Interviewer: The target is a PucR family transcriptional regulator from Nocardia: MEYTLARSGAARADLAAVLNPLDDQPQLAQTLELYLDTDFNQLATARALYVHRNTVTYRLSRIHELTGFDPASTAGAVQLAAARMARRIHSGHFTG

The starting minibinder is: DEEEEEEFSDEELEELEKEVKANKKLMRRIIRISYKEVRDFKKKNPDDKKAVRAVLKEAKSIEAIARRYLAFLDKLEKEIKKRRAKAKAS

Predicted complex (target, then binder):
Amino acid sequence: MEYTLARSGAARADLAAVLNPLDDQPQLAQTLELYLDTDFNQLATARALYVHRNTVTYRLSRIHELTGFDPASTAGAVQLAAARMARRIHSGHFTG
Amino acid sequence: DEEEEEEFSDEELEELEKEVKANKKLMRRIIRISYKEVRDFKKKNPDDKKAVRAVLKEAKSIEAIARRYLAFLDKLEKEIKKRRAKAKAS
């Protein structure tokens, strides 16, 4: 996992693909997006979604299961932030 | 998707540059907080050397991941600036 940030364009495609399991999980994808945008803040995420904090905790555990990275850990959250950035630049053909 | 062959517009590059800068700031803050947590833990638990070593090892692991992402972001920022300069020159 950690080698994906340091490798060539093929490694970036692999990092961008980390989030693919969320493509058919719109509530999980929205939850992750807000979580990353609130600097890994579960309470702020719950407020933005108008859900109980337990719902955010559950959805983050589902994101962990589907992506292999634990958003509740700082290391996992950083890896997921990197995956979102890689996905954004990969779809735009920004880097090789 | 064939639309993705389009180059980023200058407006899109500006937005991406802002996000890159925000991510770099967050990574630096994460590193600072991780080591502050080590210092705070050691202050409260000065005699538990094994626990202090475990907390420090975790902070070093987080720093390594954050610095790897910072290196990626630095390269991306340079490329964004290069593309923006080229777009302005045309």

Designer: Every structure and binding outcome here is computed, not measured.

Interviewer: How does changing the binder's glutamate 5 to serine, methionine 27 to leucine and phenylalanine 72 to glutamine affect it?

Designer: It probably underperforms the start by far. Met27 originally rests against target Val78, and Phe72 against target Arg12, Met85 and Ile89. The candidate has no reliable placement, perhaps because that largely hydrophobic packing is disturbed.

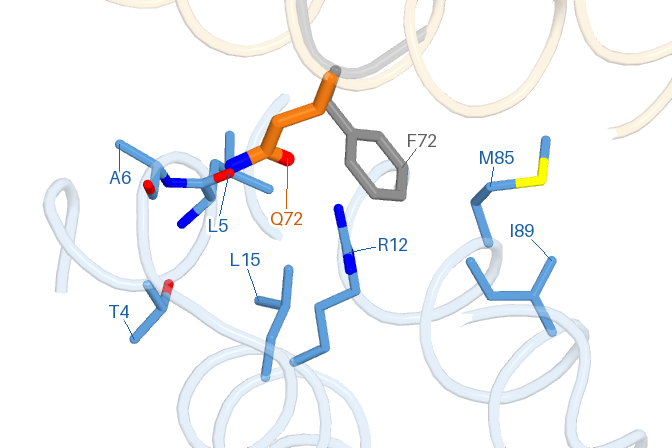
Phenylalanine 72 to glutamine, overlaid on the earlier pose, with the old side chain gray, the new orange, and target residues including Arg12, Met85 and Ile89 blue. The close-ups each come from a single predicted structure, whose polar contacts are dashed; a bond that most other predictions lack is treated as absent in the text.

Interviewer: Rank glutamate 4 to aspartate, asparagine 23 to glycine, alanine 66 to isoleucine and glutamate 79 to aspartate against the start.

Designer: The start is predicted to bind far more strongly. Ile66 gains packing against target Val78 and Asp79 against target Phe94, but binder Ile65 loses target Ala75 and binder Arg68 loses target Leu5. Extra bulk may shift the second helix, or glycine may loosen the first.

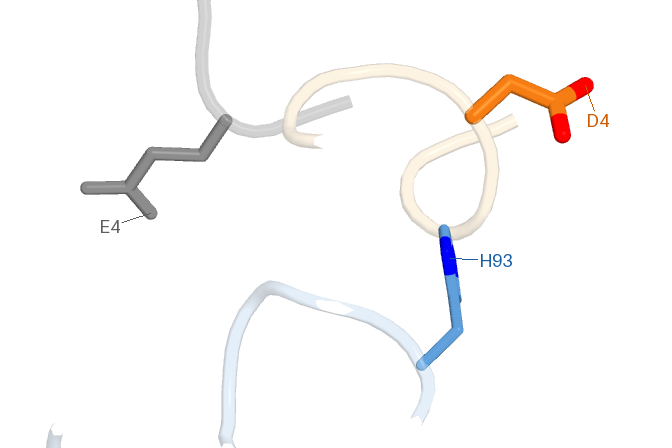
Glutamate 4 to aspartate near target His93, with the old binder overlaid on the new pose.

Interviewer: Do leucine 13 to phenylalanine, glutamate 19 to arginine and arginine 68 to proline improve or spoil binding?

Designer: They are predicted to spoil it badly. Binder Glu19 forms salt bridges with target Arg84 and Arg88, which could repel an arginine. Proline could also distort the helix where binder Arg68 meets target Leu5. No dependable complex emerges.

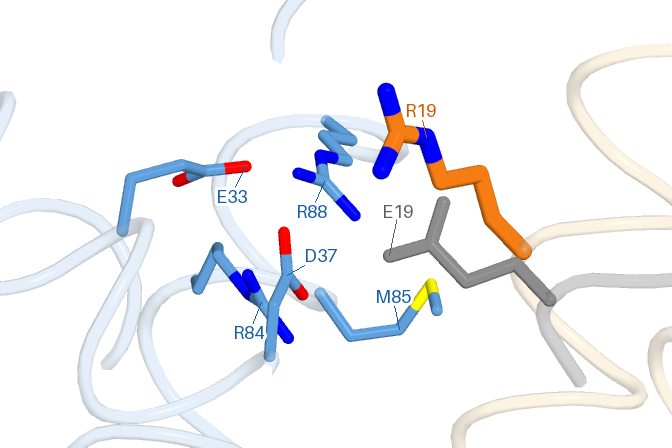
Glutamate 19 to arginine near target Arg84, Met85 and Arg88.

Interviewer: True or false: leucine 13 to glutamate, valine 20 to serine and arginine 68 to glutamate would outperform the start.

Designer: False, the candidate is expected to do far worse. Binder Val20 touches target Met85, a greasy contact that serine may support poorly, and the charge reverses beside target Leu5. With its position uncertain, the cause stays unresolved.

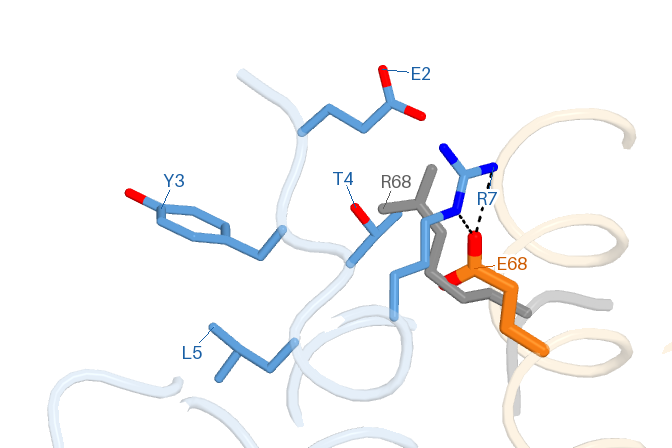
Arginine 68 to glutamate near target Glu2, Leu5 and Arg7.

Interviewer: Evaluate glutamate 4 to leucine, leucine 26 to isoleucine, arginine 68 to tyrosine and phenylalanine 72 to alanine.

Designer: This probably falls far below the start, and it docks unconvincingly. Alanine removes the ring covering target Met85 and Ile89, a plausible cost, but the side chains facing target Phe40 and Leu5 change too.

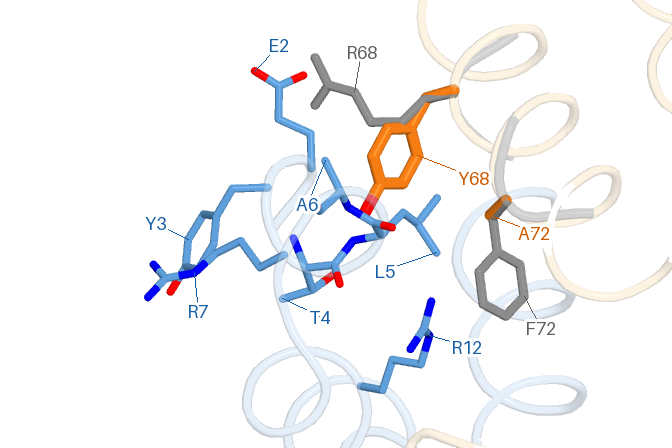
Arginine 68 to tyrosine and phenylalanine 72 to alanine, overlaid on the earlier pose near target Leu5 and Arg12.

Interviewer: Which binds more strongly, the start or a candidate with arginine 28 to lysine, tyrosine 69 to phenylalanine and lysine 75 to glutamate?

Designer: The candidate is predicted to, and becomes the current lead. Without the hydroxyl, Phe69 keeps target Ala81, Ala82 and Met85, though steady contact with target Leu5 and Val78 drops away here. Position 75, previously unengaged, gains a salt bridge to target Arg12, while position 28 stays out of contact. Either interface change could explain the gain.

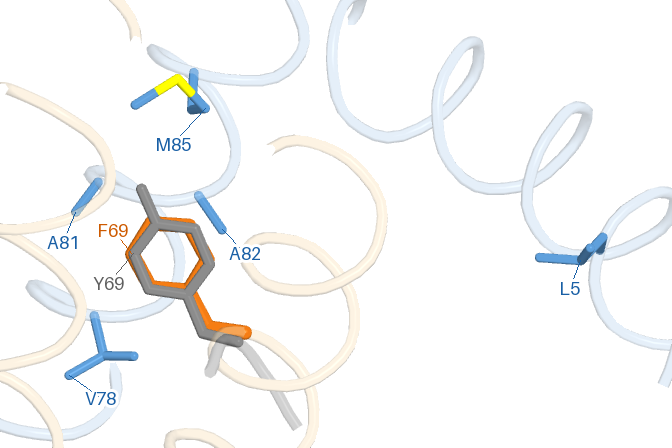
Tyrosine 69 to phenylalanine near target Ala81, Ala82 and Met85.

Interviewer: Does isoleucine 65 to alanine tend to help or harm the current lead?

Designer: It harms predicted binding greatly. Ile65 spans target Ala75, Val78 and Gln79, whereas alanine reaches only Val78. Binder Ile30 also loses target Thr74, so the cost may depend on the surrounding interface.

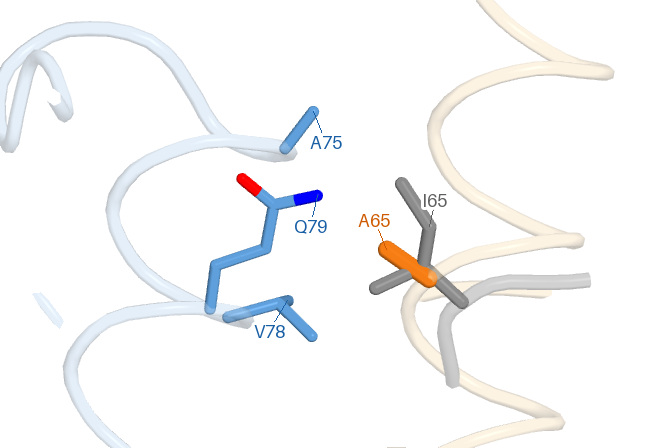
Isoleucine 65 to alanine near target Ala75, Val78 and Gln79.

Interviewer: True or false: glutamate 19 to phenylalanine would beat the current lead.

Designer: False, it is modelled as far weaker, with no trustworthy binding position. Phenylalanine cannot make glutamate's salt bridges to the target's arginines, which this lead may rely on.

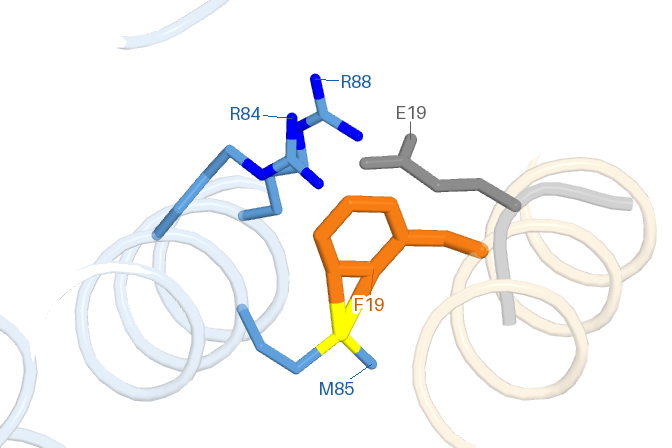
Glutamate 19 to phenylalanine near target Arg84, Met85 and Arg88.

Interviewer: How does leucine 26 to glutamine compare?

Designer: It probably outperforms the current lead, and is carried forward. Leucine simply lies against target Asp39 and Phe40. Glutamine keeps the Phe40 contact and adds hydrogen bonds to target Asp39 and the backbone of target Leu36, so an amide seems to suit this partly polar patch. Elsewhere, binder Glu19 gains packing with target Arg88, and binder Ile30 loses target Thr74.

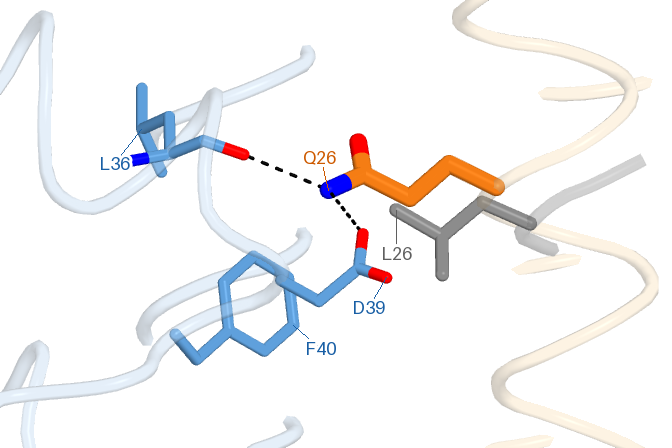
Leucine 26 to glutamine near target Leu36, Asp39 and Phe40.

Interviewer: Rank aspartate 1 to methionine, isoleucine 65 to alanine and glutamate 77 to leucine against the current lead.

Designer: They look equivalent in prediction, so the lead stays. Ala65 again keeps only target Val78, while binder Phe69 trades target Leu5, which it touches in this lead, for Val78, possibly compensating. Positions 1 and 77 make no lasting contact.

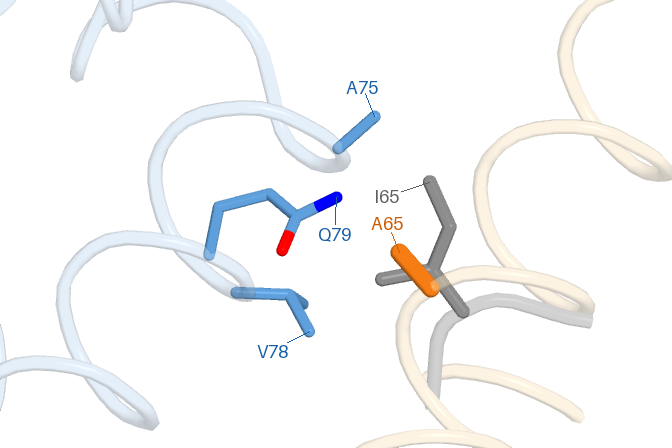
Isoleucine 65 to alanine beside target Ala75, Val78 and Gln79.

Interviewer: Do isoleucine 65 to alanine, arginine 68 to isoleucine and leucine 73 to tyrosine improve or spoil binding?

Designer: They are expected to spoil it severely. Binder Leu73 sits against target Met85, where tyrosine may be too bulky, while Arg68 only grazes target Leu5. No credible complex is available to check that explanation.

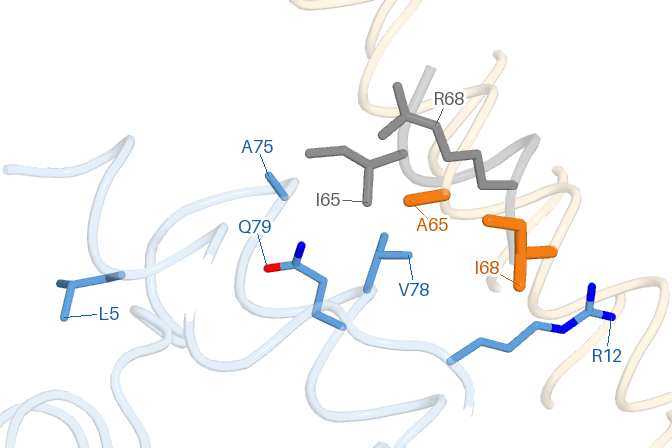
Isoleucine 65 to alanine and arginine 68 to isoleucine near target Leu5, Val78 and Gln79.

Interviewer: True or false: glutamate 19 to asparagine, arginine 29 to leucine and phenylalanine 69 to asparagine would outperform the current lead.

Designer: False, predicted binding is far worse and the placement unclear. These substitutions remove the charges paired with target Arg88 and Asp39, plus the ring covering target Ala81, Ala82 and Met85. Any of those losses could matter.

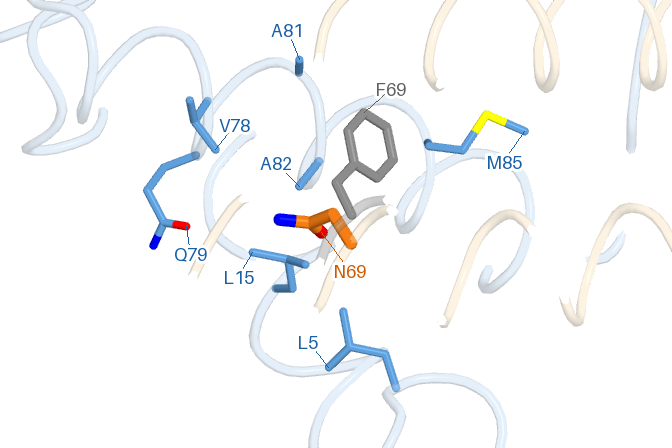
Phenylalanine 69 to asparagine near target Ala81, Ala82 and Met85.

Interviewer: Evaluate glutamate 4 to aspartate, lysine 25 to alanine, isoleucine 30 to threonine and phenylalanine 72 to methionine.

Designer: This probably outperforms the current lead, and all four are kept. Phe72 touches target Leu5, Arg12, Met85 and Ile89, but methionine retains only Met85. Thr30 merely brushes target Phe40, where isoleucine packed, and positions 4 and 25 remain unengaged. These thinner contacts don't explain the gain.

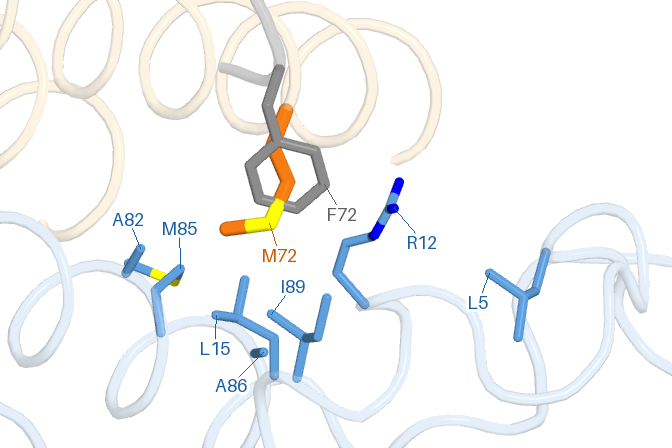
Phenylalanine 72 to methionine near target Leu5, Arg12, Met85 and Ile89.

Interviewer: Which is stronger, the current lead or a candidate with glutamate 19 to phenylalanine, isoleucine 62 to threonine and isoleucine 65 to alanine?

Designer: Neither, by prediction, so the lead stands. Phe19 gives up the salt bridge but lies along target Arg84, Met85 and Arg88. Thr62 keeps target Thr74 and swaps packing against target Ala75 for a hydrogen bond to its backbone. Binder Val20 also regains target Met85. Together these may offset the lost charge and the smaller Ala65.

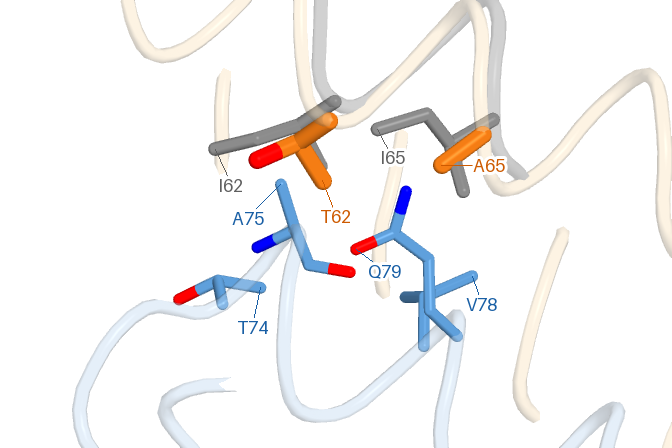
Isoleucine 65 to alanine and isoleucine 62 to threonine near target Thr74, Ala75, Val78 and Gln79.

Interviewer: Do isoleucine 62 to methionine, alanine 66 to glycine, leucine 76 to phenylalanine and arginine 83 to tryptophan help or harm?

Designer: They greatly harm computed binding, leaving no reliable arrangement. Binder Leu76 nestles among target Met85, Ile89 and Phe94, and binder Arg83 hydrogen-bonds to the backbone of target His93 and Phe94. Aromatic rings may fit poorly there, and glycine may weaken the helix.

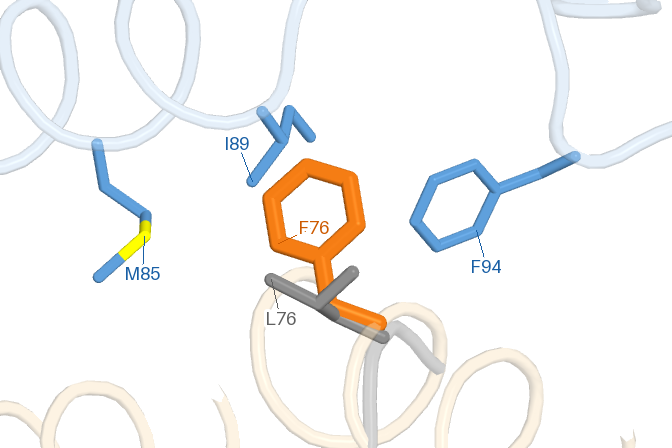
Leucine 76 to phenylalanine, overlaid on the earlier pose near target Met85, Ile89 and Phe94.

Interviewer: True or false: isoleucine 65 to alanine alone would outperform the current lead.

Designer: False, they are predicted to tie, and isoleucine stays. Alanine again gives up target Ala75 and Gln79, but this time nothing is lost elsewhere. That suggests its earlier cost depended on the rest of the binder.

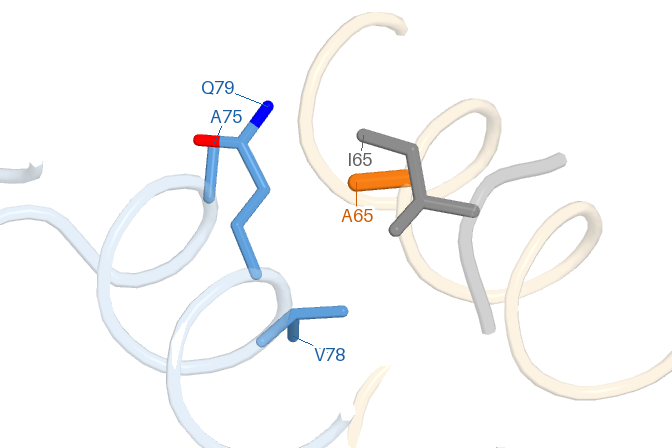
Isoleucine 65 to alanine facing target Ala75, Val78 and Gln79.

Interviewer: How does methionine 27 to leucine affect the binder?

Designer: It probably underperforms the current lead by a wide margin. Met27 contacts target Val78, and with leucine the binder cannot be placed with confidence. Both are hydrophobic, so methionine's flexible, unbranched shape may be what matters.

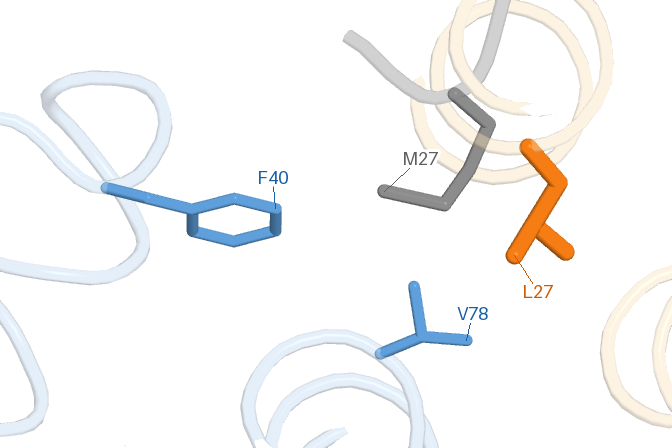
Methionine 27 to leucine near target Phe40 and Val78.

Interviewer: Which design is best overall?

Designer: The thirteenth candidate, which carries Asp4, Ala25, Gln26, Lys28, Thr30, Phe69, Met72 and Glu75. It is predicted to bind far better than the start, with a confidently modelled interface.

Its sequence is: DEEDEEEFSDEELEELEKEVKANKAQMKRTIRISYKEVRDFKKKNPDDKKAVRAVLKEAKSIEAIARRFLAMLDELEKEIKKRRAKAKAS

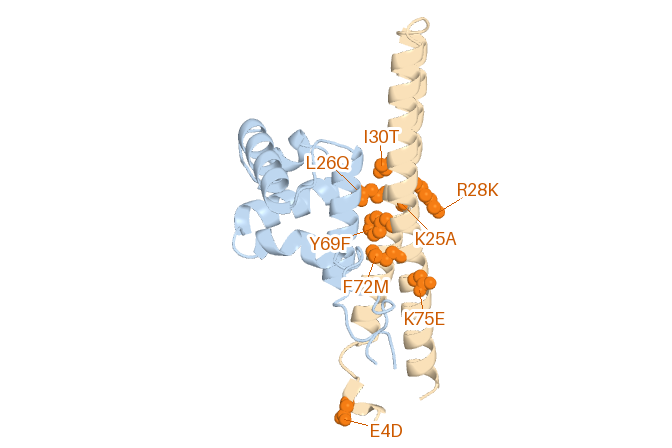
The final complex, with the target pale blue, the binder pale orange and side chains that differ from the start as orange spheres.

Interviewer: What does this target want from a binder?

Designer: The predictions favor hydrophobic cover along the target helix from Val78 to Ile89. Binder Met27 meets target Val78, Phe69 covers target Ala81 and Ala82, and binder Met72, Leu73 and Leu76 gather around target Met85.

Around that core, they favor matched polar partners. The clearest is binder Gln26 for target Leu36 and Asp39. The best design also pairs binder Arg29 with target Asp39, Glu19 with target Arg88, and Arg83 with the target backbone at His93 and Phe94.

They argue against leucine at binder position 27, and tolerate alanine at 65 or phenylalanine at 19 only in some backgrounds. Small or polar residues at 69 and 72, aromatic ones at 73 and 76, and proline or glycine within the helices also look risky, though that evidence comes only from combined substitutions.